# Nanobody changes at the interface with ribosomal protein bS6

## Sequences and site

The target, small ribosomal subunit protein bS6 from Cyanophyceae: MSHSYELVYILRPDLTEEQVQQVVNKYRDLLIEQKAEDVQIKIWGKRRLAYPIAKHQDGTYVQVNYTGDGTQVAPVERAMRLSDEVIRYLTIKLEEKKSAAKASESAQADKAEV

The starting nanobody (VHH): ELQLVESGGGLVQAGGSLTVSCAASGFTFGIDVMGWSRQAPGKERELVAAIYLGVVTRYADTVKGRFTISRDNAKNTLYLQMNSLKPEDTAMYYCAARFGSGTYYFGGNFDYWGQGTQVTVSG

A model of the two together, with the target as the first chain:
């Protein structure tokens, strides 16, 4: 059964723009290798964290939406857990696959940057 | 230990607006997910809105376009602005929180809950 997933992860803030893109491509490629479909990526950029993580006050947020059968979640989260670049990650399993794309327009984050 | 205290509930006429608040205190480091759930009498609790990592917001279809979740990180306070209220929005509204990286289901798996604040919408 296919479901919609939303992966949000935070990279440590001391990565260059090129390094950020390399990390984003790595996890995109891992998702594709794991048979994820409709992979959509939005890089939110560096933002003030809600609280310090590993003594960082800022982090680079990346949002990824994809369709899959759930077998993608564990390998991706394990790779992120073991990485040096990812300081937080969350996978949100959405209640219904077909409605998830319409929900992605919600306004985000501006308050968190302040 | 994390404590969540809701406030701002009350009686409001249909079509009106109300903001509920949730103050987080105690151990507040690393609250990765916060959300609002509601429970009407005789119904199951349903997640209404959530904010992930202080940034990404999600809403139930029944409130989309009418409700706005936000988080004031400096105050550790979560808000739910509710506009165009309907009698079916009548419920006890609960603040919820979870720590840590991992998988979340929209609609569940929060570890901490407040006591709730009653919102009653009269038609």
């Amino acid at each position: 059964m296919s479901h919609s997933y939303e992966l949000v992860y935070i990279l440590r803030p001391d990565l260059t723009e090129e390094q950020v893109q390399q990390v984003v491509n790595k996890y995109r490629d891992l998702l594709i290798e794991q048979k994820a479909e409709d992979v959509q990526i939005k890089i939110w950029g560096k933002r003030r964290l809600a609280y310090p993580i590993a003594k960082h006050q800022d982090g680079t947020y990346v949002q990824v939406n994809y369709t899959g059968d759930g077998t993608q979640v564990a390998p991706v989260e394990r790779a992120m857990r073991l990485s040096d670049e990812v300081i937080r990650y969350l996978t949100i399993k959405l209640e219904e696959k077909k409605s998830a794309a319409k929900a992605s327009e919600s306004a985000q984050a501006d308050k968190a940057e302040v | 230990e994390l404590q969540l205290v809701e406030s701002g509930g009350g009686l409001v006429q249909a079509g009106g607006s109300l903001t509920v608040s949730c103050a987080a205190s105690g151990f507040t480091f690393g609250i990765d997910v916060m959300g609002w759930s509601r429970q009407a009498p005789g119904k199951e609790r349903e997640l209404v809105a959530a904010i992930y990592l202080g940034v990404v917001t999600r809403y139930a279809d029944t409130v989309k376009g009418r409700f706005t979740i936000s988080r004031d990180n400096a105050k550790n306070t979560l808000y739910l602005q509710m506009n165009s209220l309907k009698p079916e929005d009548t419920a006890m509204y609960y603040c919820a929180a979870r720590f840590g990286s991992g998988t979340y289901y929209f609609g569940g798996n929060f570890d901490y809950w407040g006591q709730g604040t009653q919102v009653t919408v009269s038609g």

Residues are numbered sequentially along each chain, without an antibody scheme. The site lay mainly on the target's β-strands. The binder's CDR2 covered target V8, I10, Y61, L90 and I92, CDR3 paired with the backbone between target Y89 and K93, and CDR1 reached target Y51 and R88. All structures and shifts in binding were computed, and none was checked by experiment.

## The CDR1 edge and CDR3 backbone

The first mutant combined D32W, T57L and Y105W. Binder D32 had hydrogen-bonded to target Y51 and formed a salt bridge with R88, binder T57 had no stable partner, and Y105 lay against target K93. Introduced into the binder, these changes severely compromised predicted affinity. No reliable complex emerged, possibly because tryptophan could not replace the aspartate's polar interactions. The starting design remained the baseline.

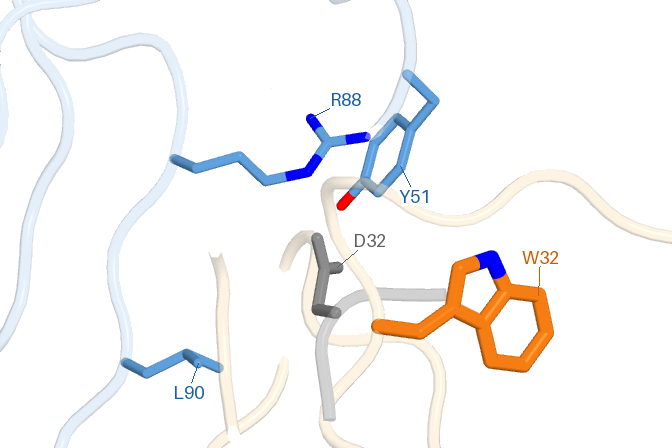
D32W is shown with the old side chain gray, the new one orange, and target Y51, R88 and L90 blue. The close-ups each come from a single predicted structure, whose polar contacts are dashed; the text follows the consensus of the predictions, so the two can differ.

Y52K, S101R and T103N replaced residues that respectively touched target L90 and I92, hydrogen-bonded to the Y89 backbone, and hydrogen-bonded to E77. This mutant's predicted affinity decreased sharply, and it was dropped. Its placement was uncertain, but a lysine charge beside hydrophobic residues was a plausible cost.

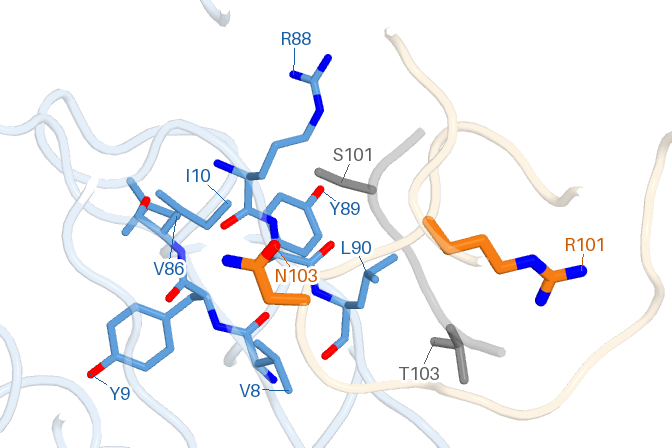
S101R and T103N are overlaid on the earlier pose near target R88, Y89 and L90.

G102N and G107D replaced two CDR3 glycines. G102 had made backbone hydrogen bonds with target Y89 and T91, while G107 had no lasting contact. Put simply, the pair was predicted to make the binder stick more tightly, and it entered the baseline. Neither new residue held a contact, but the binder shifted, bringing its L53 against target R88 and its V55 against R47 while giving up some CDR3 contacts. The benefit may have come indirectly from an altered loop shape.

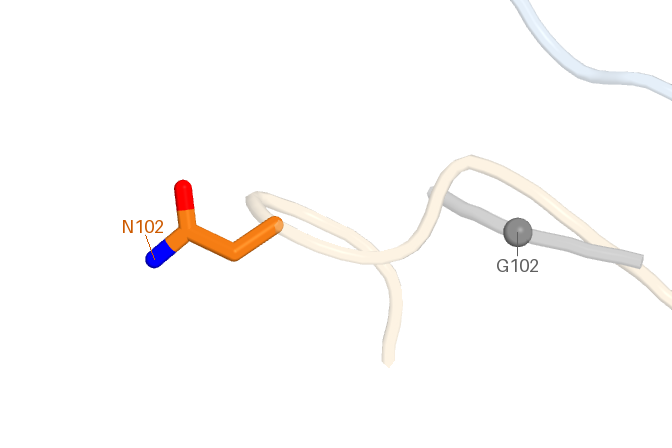
G102N is shown with the old binder overlaid on the new pose.

## The target's loop and the Y89–L94 strand

G30Y and V55E altered a glycine that grazed target Y51 and a valine lying against target W44, R47 and Y61. The mutant showed essentially unchanged predicted binding and was not adopted. Binder Y30 met target A50 and Y51, but E55 lost target W44 and framework N73 lost target A50, so gains and losses may have cancelled.

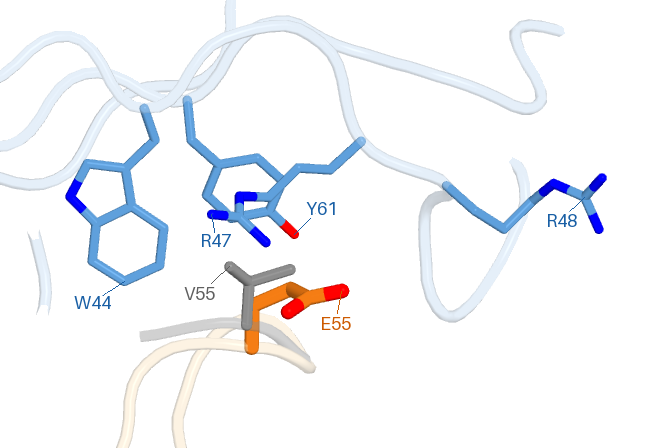
V55E is shown with target W44, R47, R48 and Y61.

G30D, G100A and F106Y came next. The glycines had skimmed target Y51 and R88, respectively, while F106 touched target I92 and bonded to the T91 and K93 backbone. The mutant lost predicted affinity and was set aside. Binder D30 met target Y51, and A100 stayed marginal. Y106 rested on target K93 without the backbone bonds, suggesting that poorer strand pairing contributed.

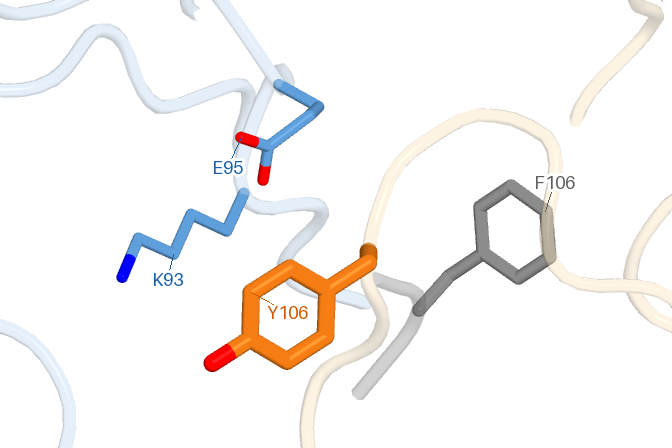
F106Y is shown near target K93 and E95, with the old binder overlaid on the new pose.

R58W and T103E replaced an arginine touching target L94 and a threonine whose backbone bonded to target R88. Introduced together, they roughly conserved predicted affinity, and the baseline stood. Neither new residue kept a stable contact, which suggested that both interactions were dispensable in this design.

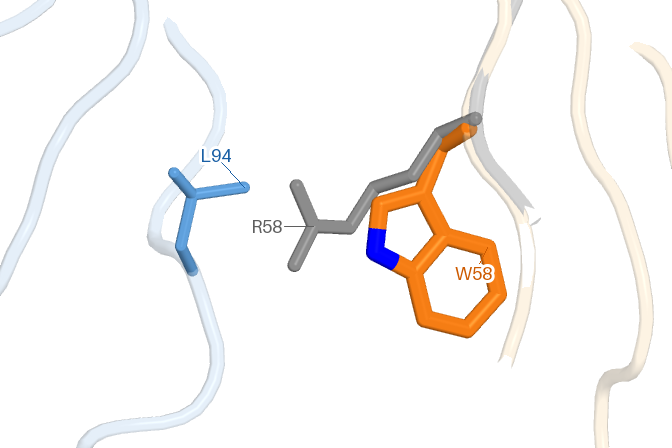
R58W is shown with target L94.

F29T, Y104F and F106Y accompanied the reversion D107G. Binder F29 had touched target Y51, and D107 had no steady partner. Y104 and F106 had paired with the target strand and touched its Y89 and I92, respectively. The mutant's predicted affinity increased, making it the baseline. T29 kept target Y51, F104 lay on target I92 with backbone bonds to T91 and K93, and Y106 bonded to the target K93 backbone and reached L94. This rearranged pairing may have outweighed the loss of binder D32's polar contacts. F106Y had now appeared in mutants with opposite outcomes, so it could not be credited alone.

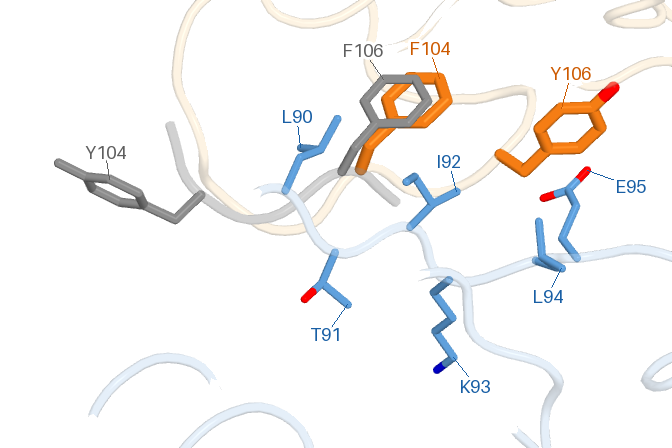
Y104F and F106Y are shown along target L90 to E95, with the old binder overlaid on the new pose.

T29I, F104H and Y105V changed residues resting on target Y51, I92 and K93, respectively. The binder was predicted to stick far less tightly, and the changes were discarded. No dependable pose was obtained, although the more polar histidine may have suited target I92 poorly.

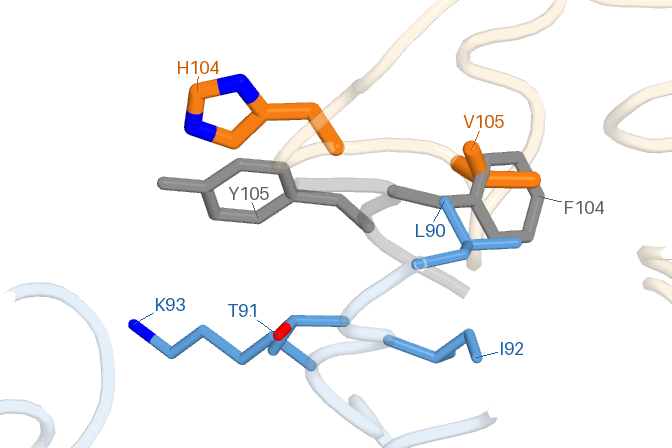
F104H and Y105V are overlaid on the earlier pose beside target L90 to K93.

## The sheet face and the R88 region

T29S, G30A and L53I affected two residues near target Y51 and a leucine seated among target V8, I10, R88 and L90. The mutant showed greatly reduced predicted binding and was not kept. Binder A30 took over target Y51 from S29, and the isoleucine stayed on the hydrophobic patch. However, binder V55 and V56 both lost target W44, perhaps because the β-branched isoleucine altered how CDR2 sat.

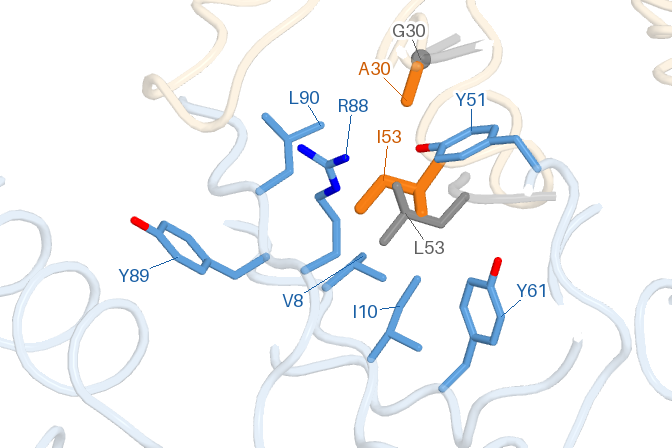
L53I and G30A are shown with target V8, I10, Y51, Y61, R88 and L90.

D32W, Y52H, V55Y and R58Y were then combined. Binder D32 had touched target L90, Y52 had covered target E6, V8, L90 and I92, V55 had met target W44, R47 and Y61, and R58 had formed a salt bridge with target E6. The mutant lost much of its predicted affinity and was rejected. It could not be placed reliably, leaving the cause unresolved.

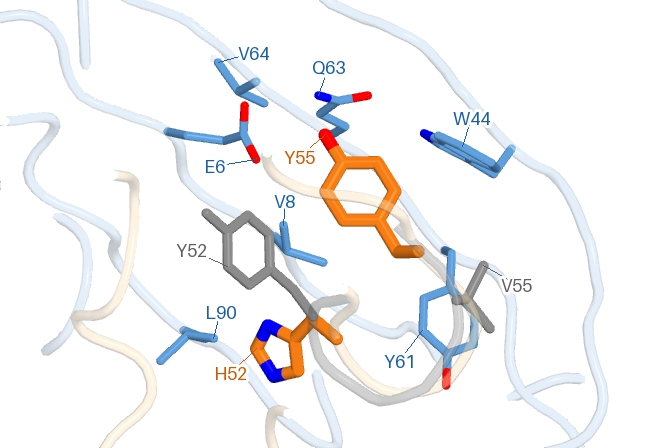
V55Y and Y52H are overlaid on the earlier pose near target E6, V8, W44, Y61 and L90.

G30F, D32F, Y52H and L53M replaced the glycine near target Y51 and three residues contacting target L90. In the binder, they strongly compromised predicted affinity, so the baseline held. Binder F30 engaged target Y51 and I53, F32 and M53 both touched target R88 and L90, and H52 hydrogen-bonded to target E6. The histidine no longer covered target V8 or L90, a loss the added contacts may not have repaid.

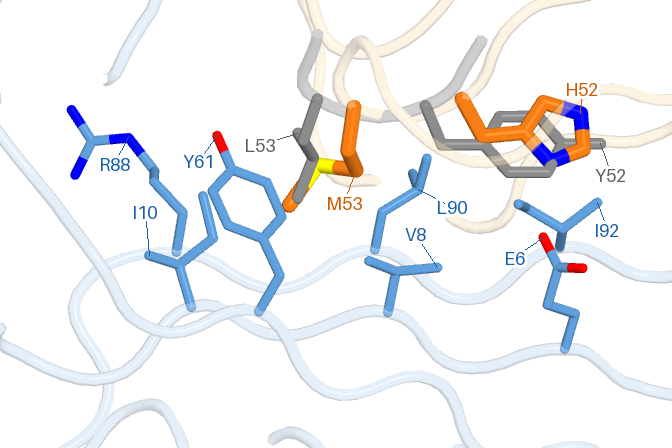
L53M and Y52H are shown with target E6, V8, I10, L90 and I92.

F99K, S101R and Y105E all lay in CDR3. F99 had lacked a stable contact, S101 had brushed target R88 to L90, and Y105 had rested on target K93. Predicted affinity increased, and this mutant became the baseline. Binder R101 lay against target Y89 and R88 despite the latter's like charge, E105 stayed on target K93, and K99 had no steady partner. Binder D32 regained its bonds to target Y51 and R88, and V33 met target L90, although R58 lost its salt bridge. The restored contacts and an acidic residue beside target K93 may both have helped.

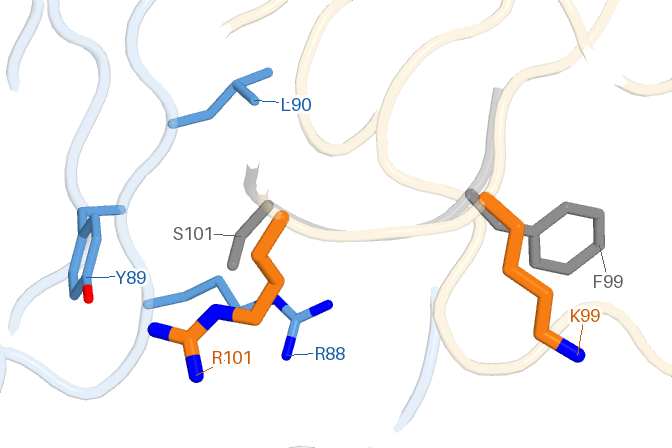
S101R and F99K are shown with target R88, Y89 and L90.

D32L, Y52F, R58G and F104Y altered that aspartate along with residues covering target L90, I92 and L94. Put simply, the modelled binder stuck much less tightly, and none of the changes was retained. No trustworthy pose resulted, but removing the aspartate's polar bonds was one possible cause.

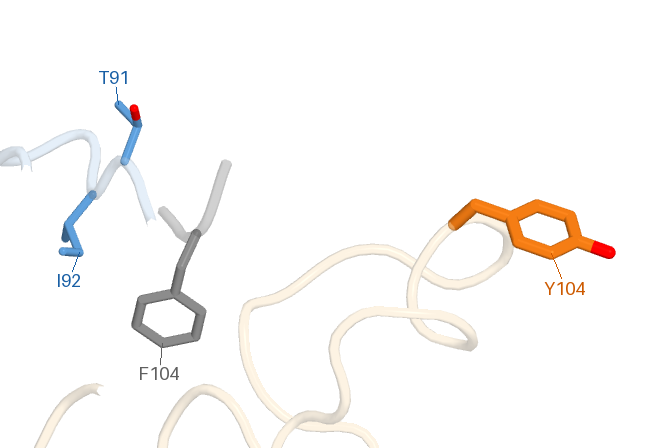
F104Y is overlaid on the earlier pose beside target T91 and I92.

## The W44 patch and the strand edge

G30Y, V55A and R101K changed the glycine near target Y51, the valine on target W44, R47 and Y61, and the arginine on target R88 and Y89. The mutant showed far weaker predicted binding and was dropped. Binder Y30 touched target Y51, A55 kept only target Y61, and K101 disengaged. Since G30Y had appeared in a neutral mutant, the losses at positions 55 and 101 were the likelier explanation.

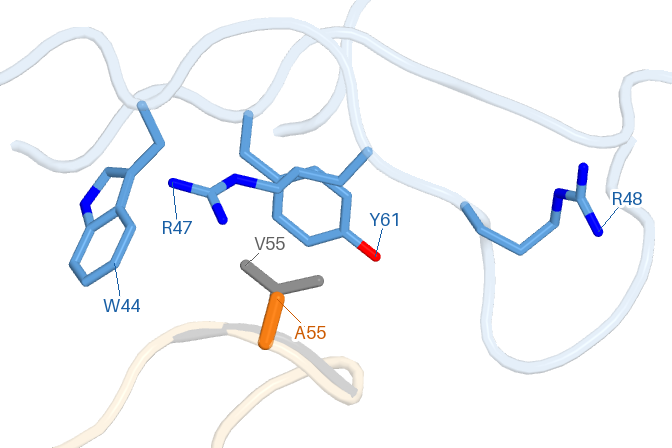
V55A is shown with target W44, R47, R48 and Y61.

V33M, L53I, V55F and R98Y followed. Binder V33 and L53 had contacted target L90, R98 had only grazed it, and V55 had occupied the target W44 patch. The mutant lost predicted affinity heavily, leaving the baseline in place. M33 left target L90, while binder I53 and R101 both lost target R88. F55 and Y98 kept their predecessors' partners. Poorer fit around target R88 and L90 may have outweighed new bonds to target E6.

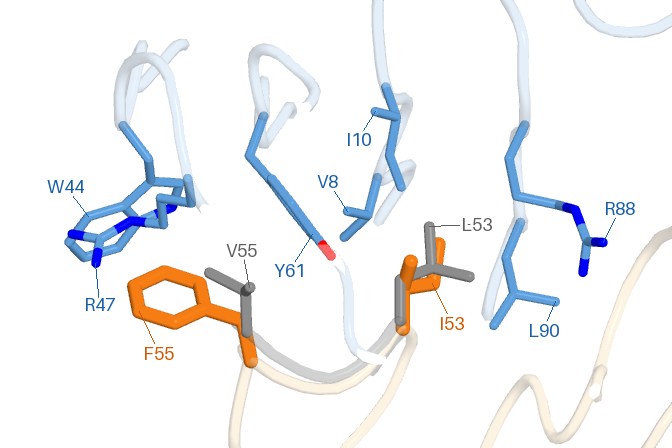
L53I and V55F are shown with target V8, I10, W44, R47, Y61, R88 and L90.

D32F, R101D and T103D replaced two partners of target R88 and a threonine touching target T91. Once introduced, they severely compromised predicted affinity and were not carried forward. The binding arrangement was uncertain, though loss of the D32 salt bridge was again a candidate cause.

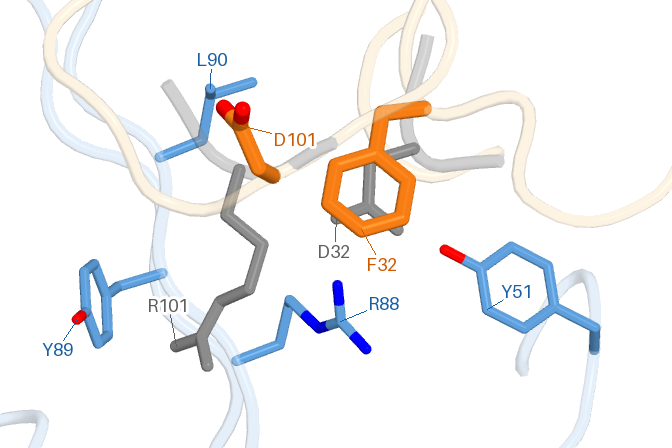
D32F and R101D are overlaid on the earlier pose near target Y51, R88, Y89 and L90.

Y52K, V56Y and R98Y changed the tyrosine on target L90 and I92, the valine on target V8, W44 and Q63, and the arginine skimming target L90. Predicted affinity decreased steeply, and the baseline was kept. Binder K52 formed a salt bridge with target E6, and Y56 bonded to the target V62 backbone. In the shifted pose, however, binder positions 33 and 52 both lost target L90, suggesting that polar bonds did not replace hydrophobic coverage.

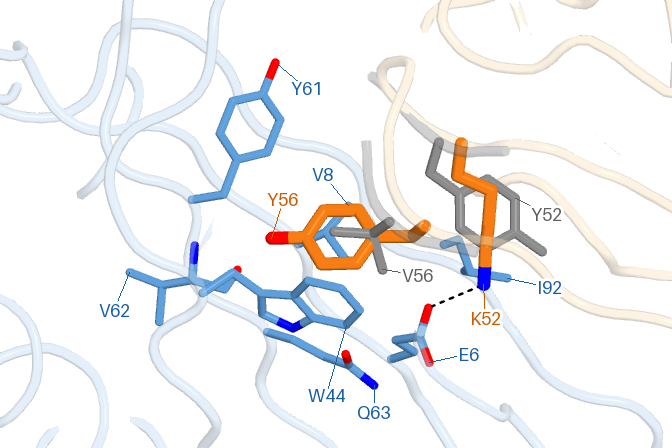
V56Y and Y52K are shown with target E6, V8, W44, V62, Q63 and I92.

I31V and F104E altered a residue in slight contact with target Y51 and the phenylalanine that paired with the target strand and covered its I92. The binder was predicted to stick far less tightly, and the mutant was discarded. V31 remained peripheral, whereas E104 disengaged, and binder T103 and E105 lost target T91 and K93. A charge at this hydrophobic position probably loosened the strand pairing.

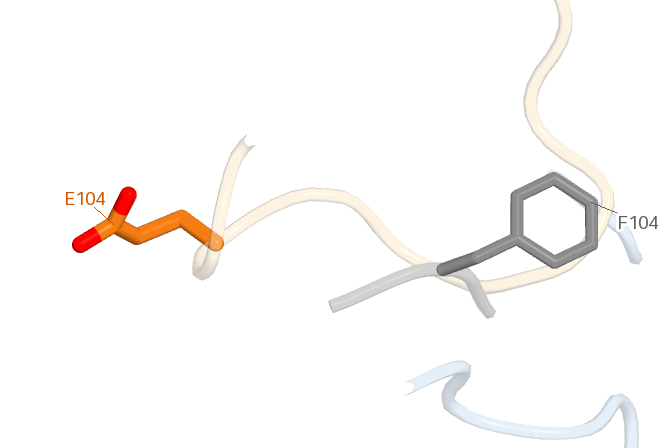
F104E is shown with the old binder overlaid on the new pose.

## The whole interface

The best design carried F29T, F99K, S101R, G102N, Y104F, Y105E and F106Y. Its interface was modelled with confidence, and its predicted binding was far better than that of the starting nanobody.

Its sequence: ELQLVESGGGLVQAGGSLTVSCAASGFTTGIDVMGWSRQAPGKERELVAAIYLGVVTRYADTVKGRFTISRDNAKNTLYLQMNSLKPEDTAMYYCAARKGRNTFEYGGNFDYWGQGTQVTVSG

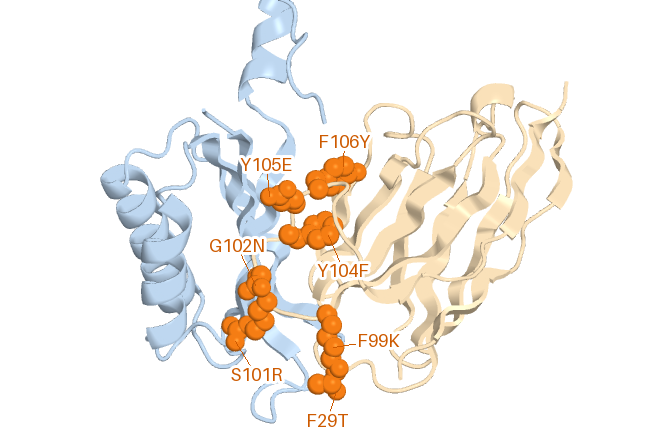
The final complex is shown with the target pale blue, the binder pale orange, and side chains that differ from the start as orange spheres.

The predictions favored a CDR3 that paired with the backbone of target T91 and K93, with binder F104 over target I92 and Y106 against L94. An arginine at binder position 101 and a glutamate at 105 suited this arrangement. On the sheet face, the favored binder residues were V33, Y52 and L53 around target L90, with compact valines at 55 and 56 beside target W44. Binder D32 was preferred near target Y51 and R88. Every mutant that made it large and hydrophobic fared much worse, although one improvement occurred without its polar bonds.

The predictions argued against replacing binder Y52 or L53, placing polar or charged residues at 104, and trading hydrophobic coverage for bonds to target E6. Because every mutant combined several changes, these preferences for individual positions remain inferences.